Fitting a helical minibinder to an arginine-rich face of a TetR family regulator

The site on this TetR family transcriptional regulator from Pseudomonadota posed a problem of charge and shape. It was crowded with arginines, spread over helices and loops, each offering a binder both a positive tip and a long stem to pack against. All structures and binding effects described here were computed, not observed.

Target sequence: MQKAARRSRPAAQPPAAQPPGRPREFDMDTALDGAVRVFCERGYHATSIGDLTAAMRLATGSVYKAFRDKHAVFVAAFERYASVRREQTRSAAARGANGRERLRLVLESYVEHSQGSEGRRGCIVVGSAVELSAVDPVIRARVSAQLATNESFIAGLIREGQADGSIPEHVEADDTARLMICITQGLRVVGKARLPLDGERLVGVAMKLLA

Starting binder, 94 residues: NKKKKKLKKKVEELIEENQDKIDEILSRANEVNSDKADKIINALDEIDDAINKIHVKLMRNQDNLKKFIKILKKFKKILKKLEELLEIIEEEEQ

Here is the predicted structure of the unmutated complex.
């Protein structure tokens, strides 16, 4: 029943005209955020359609009106999660004054999302990579694309730092970005396993890759 | 040494117990749309951060084990109070 996700009028915005032709966009995002949480916690195979309808706060018929099957819900939840994380990463980087500091802020964002309750819940991208990549070509392609997008973003920050003088020219941007992707995904694994994270020290060590 | 091992185990148990309770309360608080629930969420985040700091220190050395137990028991009491406040908020939303 209740209204845990009711916040359709966020942050006292001035009267924003609702975009025409999109009356359910807020409801679907909220529903998918529920699906993301349960898929992060339990993974694909251990999540029943009943678990999904409960987490999404939708009747079973409403779910099947929007999604052909559980796999379609999973793909949509994956893309919802990936989109939110990409924006969080971009926003974190935007606070930095140069390429080096923008990269530091990106790594700090990954540590933040690997800690606390969110960290213990896990990451649908890491979980999908482990559970499904060997047997589900659709999900494997989505995992690969998400990781490649984040890698390209990080490589771009490294090159920006090289251009602005904050990162040495000898740093191999693509190799370093690949290794940093490995670090970011490992953080999500470690956080879900409840190993404590000394984020300031870990980011400091990772930044030594730019020496 | 045997005494230190028992104290470390107690610290670890309290950490896990508090983390489980935080996750339970947070899950319920996120289902409530109110400023009061937001304050509870912020308090949970602060406690979670403090627990992580204790856990990091525990992994680096085993000094202050009795101090950590005292602090973690205080967190347990605070979490119980936050849960009671959330129950009141949940009833107001019905």
């Amino acid at each position: 029943m209740q209204k845990a996700a009711r916040r359709s009028r966020p942050a006292a915005q001035p009267p924003a005209a609702q975009p025409p032709g999109r009356p359910r966009e807020f409801d679907m995002d909220t529903a998918l955020d529920g699906a993301v949480r349960v898929f992060c916690e339990r993974g694909y195979h251990a999540t029943s359609i009943g678990d999904l309808t409960a987490a999404m706060r939708l009747a079973t018929g409403s779910v099947y009106k929007a999604f052909r099957d559980k796999h379609a819900v999973f793909v949509a939840a994956f893309e919802r999660y990936a989109s939110v994380r990409r924006e969080q990463t971009r926003s974190a980087a935007a606070r930095g004054a140069n390429g080096r500091e923008r990269l530091r802020l990106v790594l700090e964002s990954y540590v933040e999302h690997s800690q606390g309750s969110e960290g213990r819940r896990g990451c649908i991208v890491v979980g999908s990579a482990v559970e499904l990549s060997a047997v589900d070509p659709v999900i494997r392609a989505r995992v690969s694309a998400q990781l490649a997008t984040n890698e390209s973003f990080i490589a771009g920050l490294i090159r920006e730092g090289q251009a602005d003088g904050s990162i040495p020219e000898h740093v191999e941007a693509d190799d370093t970005a690949r290794l940093m992707i490995c670090i970011t995904q490992g953080l999500r694994v470690v956080g879900k396993a409840r190993l404590p994270l000394d984020g300031e020290r870990l980011v400091g060590v990772a930044m030594k890759l730019l020496a | 040494n045997k005494k230190k091992k028992k104290l470390k185990k107690k610290v670890e148990e309290l950490i896990e117990e508090n983390q489980d309770k935080i996750d339970e309360i947070l899950s319920r608080a996120n289902e409530v749309n109110s400023d009061k629930a937001d304050k509870i969420i912020n308090a949970l985040d602060e406690i979670d951060d403090a627990i992580n700091k204790i856990h990091v220190k525990l992994m680096r050395n085993q000094d202050n084990l009795k101090k950590f137990i005292k602090i973690l028991k205080k967190f347990k009491k605070i979490l119980k109070k936050l849960e009671e406040l959330l129950e009141i908020i949940e009833e107001e939303e019905q």

The binder's first helix presented Q19, D20, D23 and E31 to target S117, R120, R194 and R57. Its second helix ran from D48, beside target G116, to R60, beside target D198. Each mutant was compared with the baseline, the best design up to that point. All substitutions are in the binder.

Introducing D20R+V32E was predicted to weaken binding. D20 had formed a salt bridge with target R194, whereas R20 held no lasting contact, and the pose shifted. Loop position 32 made no stable contact in either form, so the charge reversal near an arginine was the likelier cause.

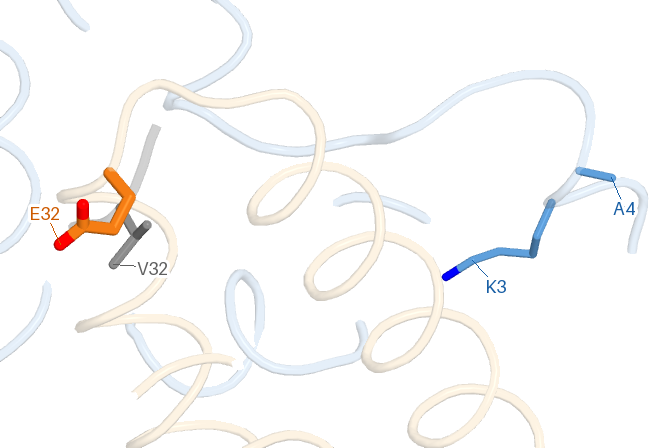
V32E near target K3 and A4, with the old side chain gray, the new one orange and target residues blue. These views use one predicted model apiece and draw its polar contacts as dashes; the description keeps to bonds found in a majority of the models.

The affinity of E31V+D48M was estimated to be lower than the baseline's. V31 gave up the glutamate's packing and salt bridge with target R57. M48 lay against target G116, S117 and R120, but lost the aspartate's salt bridge to R120 and hydrogen bond to the S117 backbone. The binder shifted, and new bridges from its E16 and D23 to target R194 apparently did not compensate.

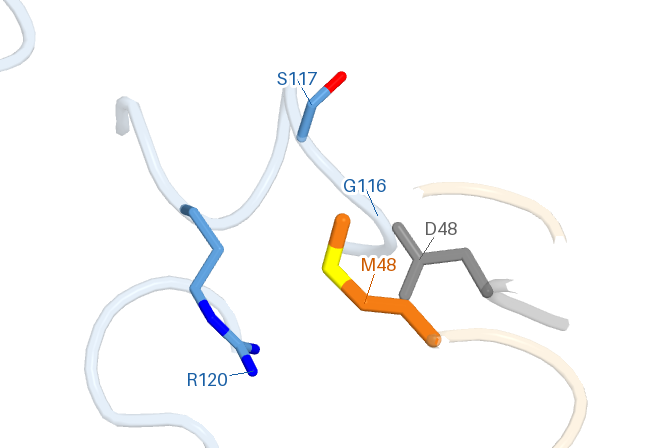
D48M with target G116, S117 and R120.

N33W+M59L greatly destabilized the modelled complex. N33 had only grazed target R6, while M59 had rested on target P196. The mutant could not be placed reliably, so contacts could not explain the loss.

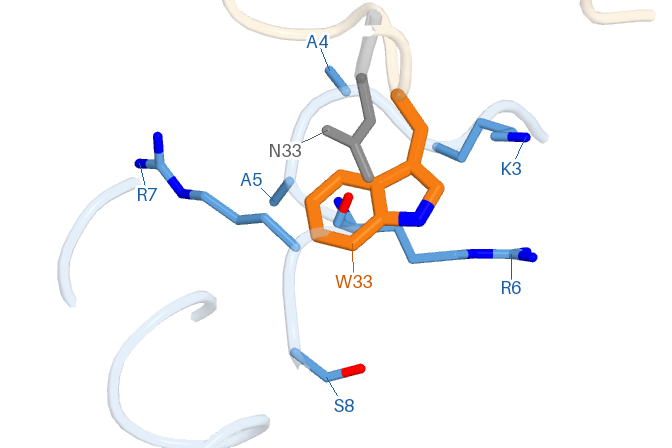
N33W laid onto the baseline's pose, beside target K3 through S8.

D48A+E93D made the binder far less sticky in the prediction, with no dependable pose. E93 had sat on the third helix without a lasting target contact. Suspicion therefore fell on A48, which could not replace the aspartate's polar bonds to target S117 and R120.

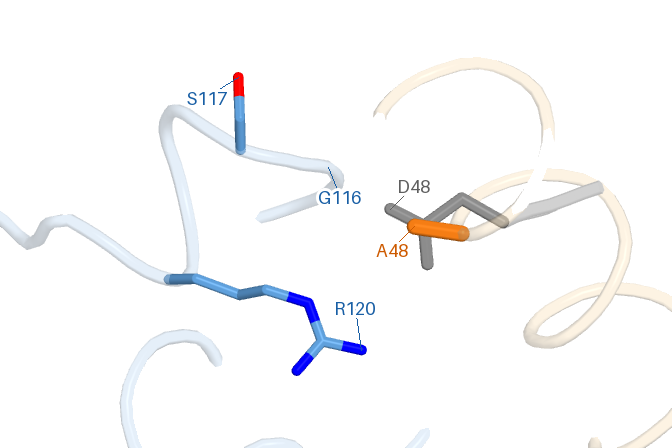
D48A with target G116, S117 and R120.

Against the baseline, N33W+R60D was predicted to bind much more weakly, and its placement was uncertain. R60 had bridged to target D198 while lying against the like-charged R201, and an aspartate might repel D198. However, N33W had now appeared in two large losses, so the bulky loop residue was also a suspect.

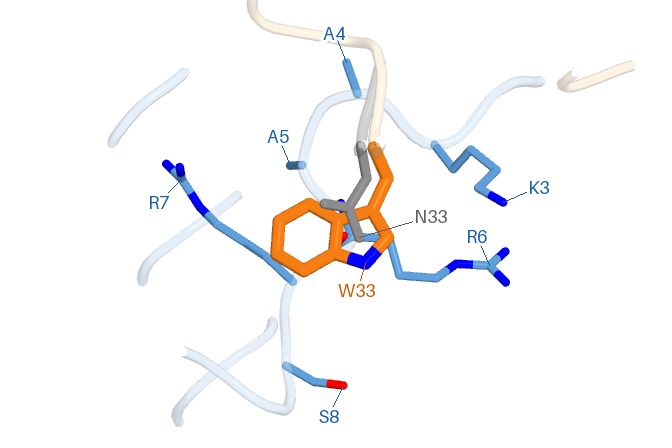
N33W overlaid on the baseline's pose, with target residues K3 through S8.

With Q19Y+F68D introduced, predicted binding fell sharply and no trustworthy pose emerged. Q19 had packed against target R120 and hydrogen-bonded to R194. F68, on the third helix, had no stable target contact, but exchanging it for a charge may have disturbed the binder's fold. The tyrosine could not be judged separately.

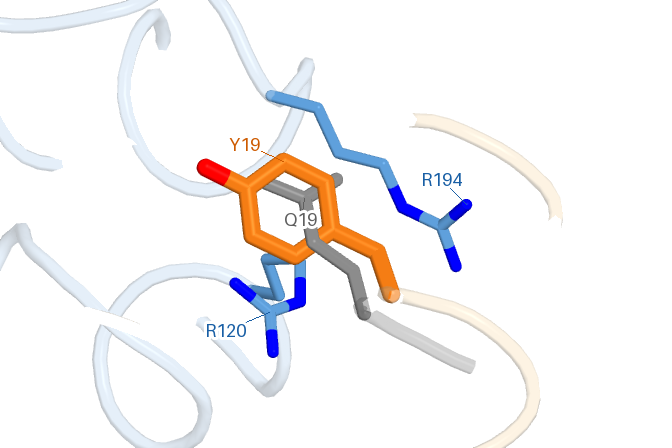
Q19Y with target R120 and R194.

The affinity of V32Y+N33S was estimated to be close to the baseline's. Y32 gained a backbone hydrogen bond with target R9, S33 brushed that arginine, and binder D38 bridged to it as the pose moved. These additions brought no clear benefit, although position 33 evidently tolerated a small residue.

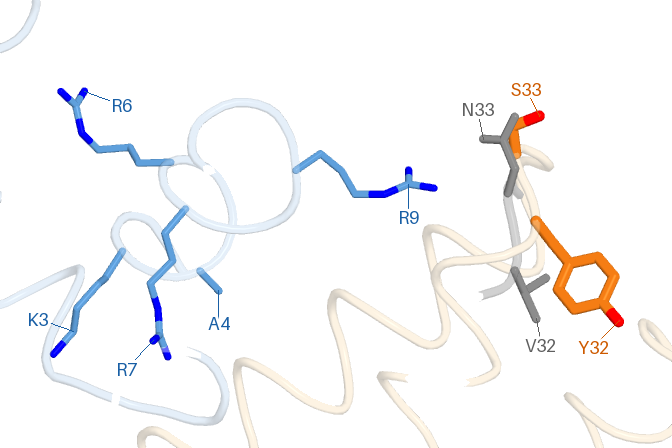
V32Y+N33S with target K3, A4, R6, R7 and R9.

L26D+E31Y stabilized the modelled complex and became the baseline. On the first helix, L26 had scarcely reached target S117, whereas D26 packed against it and formed a salt bridge with R121. Y31 gave up the bridge to target R57 but lay against R57 and A55, hydrogen-bonding to the A55 backbone. The pose shifted, bringing binder D23, N30 and D38 to target R194, R37 and R9, respectively. Either substitution could have driven the gain.

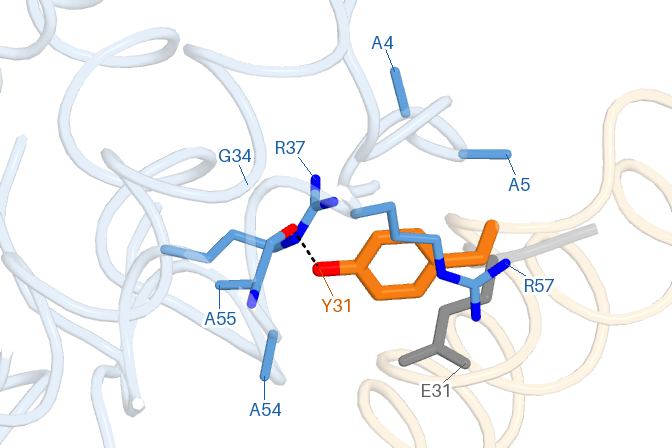
E31Y with target residues including R37, A54, A55 and R57.

N30K+D49E left the binder about as sticky as before in the prediction. K30 packed against target R37, as N30 had. On the second helix, E49 lost the packing and salt bridge that D49 had made with target K3, suggesting that this link to the target's N-terminal tail mattered little.

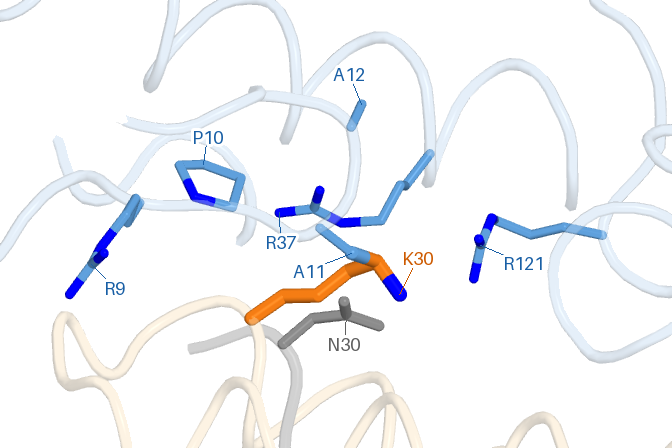
N30K with target residues including R9, R37 and R121.

Against the baseline, Y31F+V56A was predicted to bind more weakly. Lacking the hydroxyl, F31 kept target R57 but lost both the packing and the hydrogen bond at A55. The smaller A56 kept target P196 but no longer reached D198, and binder R60 lost its bridge to D198. Both ends of the interface gave up contacts, so the cost could not be assigned to one.

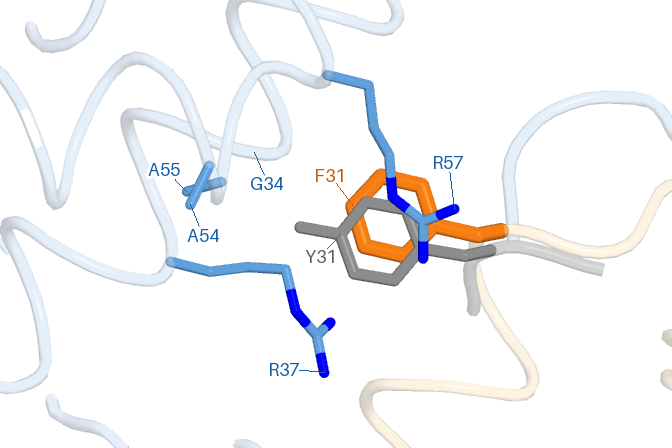
Y31F with target G34, R37, A54, A55 and R57.

Introducing Q19F+N30F was predicted to improve binding, and this mutant became the baseline. F19 lay against target R120, as Q19 had. F30 extended the asparagine's contact with target R37 across R9, D33 and G34, plausibly because a flat ring suits arginine side chains and the surface left open by glycine. Binder E16 and D26 gained bridges to target R194 and R37, respectively, while binder D48 lost its hydrogen bond to S117. The contacts pointed more to F30, but neither substitution was tested alone.

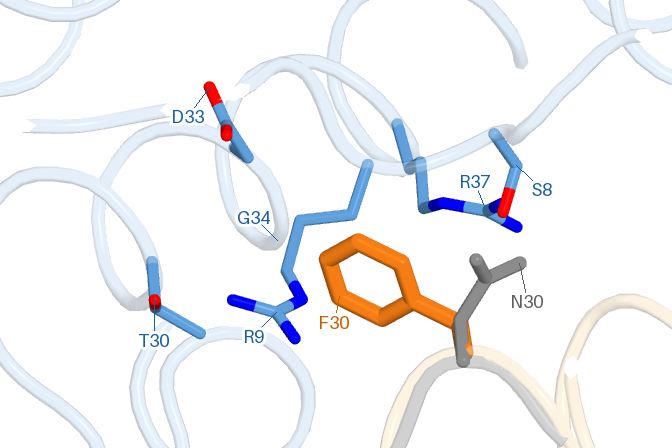
N30F with target S8, R9, T30, D33, G34 and R37.

The affinity of I22L+H55K was estimated to be lower than the baseline's. Position 22 skimmed target S117 and R120 in both forms. K55 kept the histidine's packing on target P196 and added a hydrogen bond to the R194 backbone. The contacts did not explain the loss, though added positive charge near R194 may have contributed.

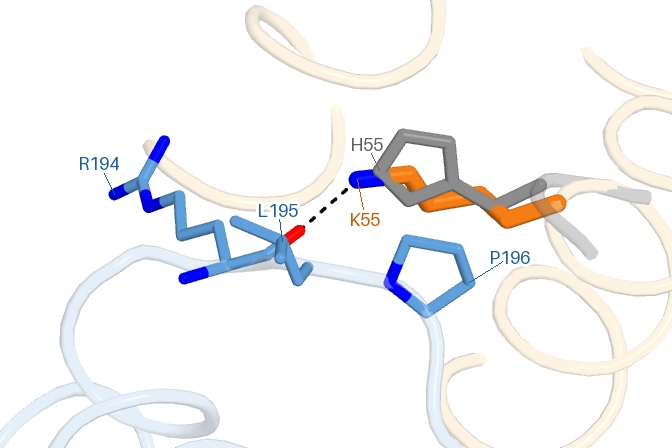
H55K with target R194, L195 and P196.

N52H+M59A destabilized the modelled complex. H52 preserved the hydrogen bond to the backbone of target L197, added packing against L197 and Q115, and hydrogen-bonded to Q115. A59, however, hardly reached target P196, which the methionine had covered. That lost nonpolar contact may have outweighed the histidine's additions.

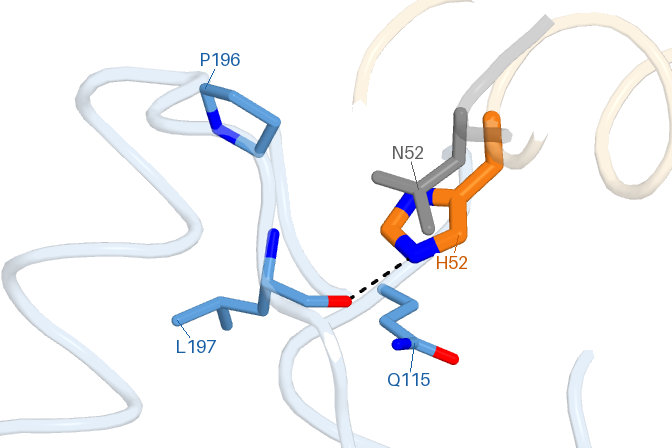
N52H with target Q115, P196 and L197.

F19Q+Y31D made the binder less sticky in the prediction. The restored Q19 kept its packing on target R120 and hydrogen-bonded to R194, though binder E16 lost its bridge there. D31 lost target A55 and only grazed R57, suggesting that aspartate was too short to stand in for tyrosine.

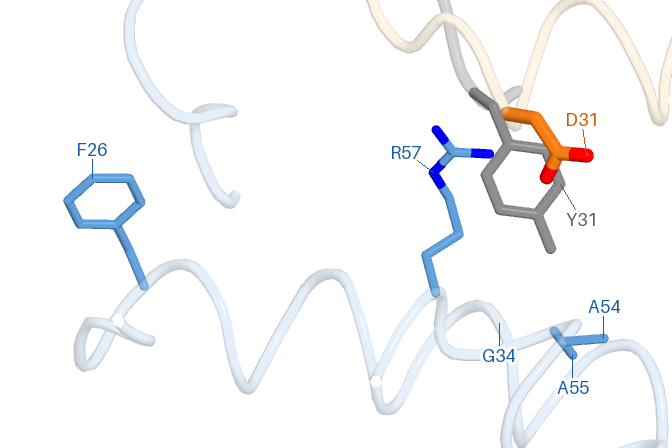
Y31D with target F26, G34, A54, A55 and R57.

Against the baseline, D23N+D48S was predicted to bind far more weakly, and no reliable pose was found. D23 had hydrogen-bonded to target S117 and bridged to R120 and R194, while D48 had also bridged to R120. Neutralizing both acids probably removed a central electrostatic anchor.

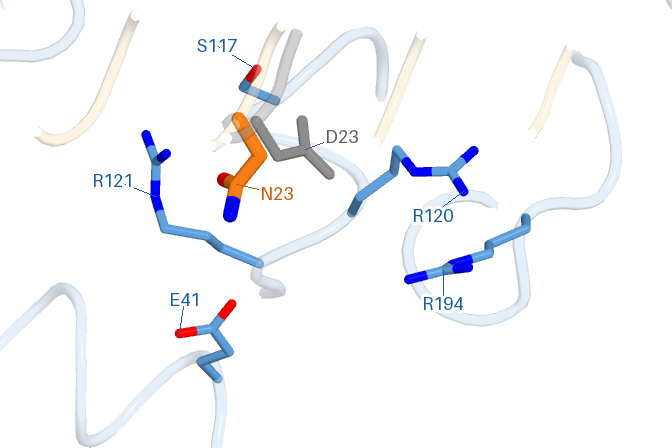
D23N with target E41, S117, R120, R121 and R194.

With Y31E+N42K introduced, binding was predicted to weaken. E31 recovered the salt bridge to target R57 but lost the tyrosine's packing and hydrogen bond, and neighbouring F30 slipped off target D33 and G34. On the second helix, N42 had merely brushed target A5 and R6, and K42 held no lasting contact. Tyrosine thus seemed to offer more than an opposite charge, although the lysine was a possible confounder.

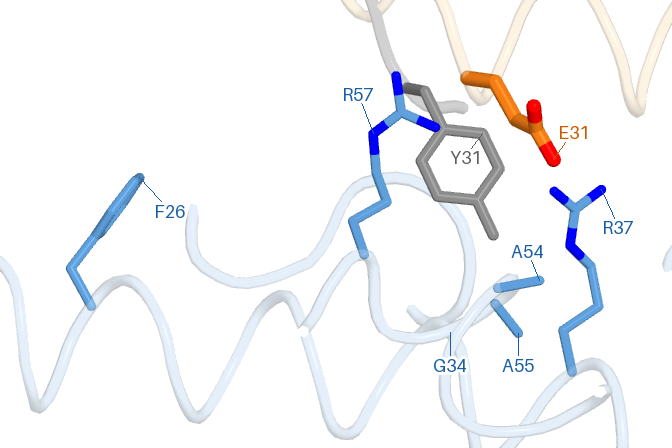
Y31E with target F26, G34, R37, A54, A55 and R57.

The best design overall carried Q19F+L26D+N30F+E31Y. It was predicted to bind far better than the starting binder, with a confidently modelled interface.

Final sequence: NKKKKKLKKKVEELIEENFDKIDEIDSRAFYVNSDKADKIINALDEIDDAINKIHVKLMRNQDNLKKFIKILKKFKKILKKLEELLEIIEEEEQ

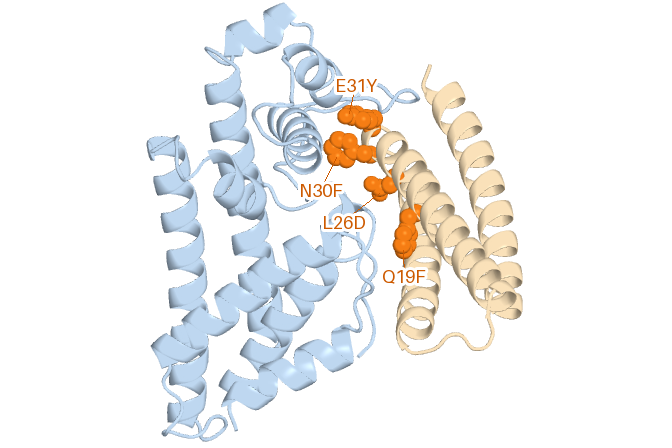
The final complex, with the target pale blue, the binder pale orange and side chains that differ from the start as orange spheres.

For this target, the predictions favored acids facing the arginine cluster, flanked by aromatic rings. Binder D23 and D48 paired with target R120, D26 with R37 and R121, and E16, D20 and D23 with R194. Binder F19 lay against target R120, F30 covered the patch around G34 and R37, and Y31 offered a ring to R57 and a hydrogen bond to the A55 backbone. On the second helix, the favored arrangement kept N52 bonded to the backbone of target L197, H55, V56 and M59 packed around P196, and R60 opposite D198. Binder D38 and D45 also paired with target R7 and R6, though contacts with this tail varied and seemed less dependable.

The predictions disfavored mutants that removed the acids at binder positions 20, 23 or 48, shrank 56 or 59, replaced Y31, or put tryptophan at 33 or aspartate at 60 or 68. Because substitutions always came in pairs, each of these position-level preferences remains an inference.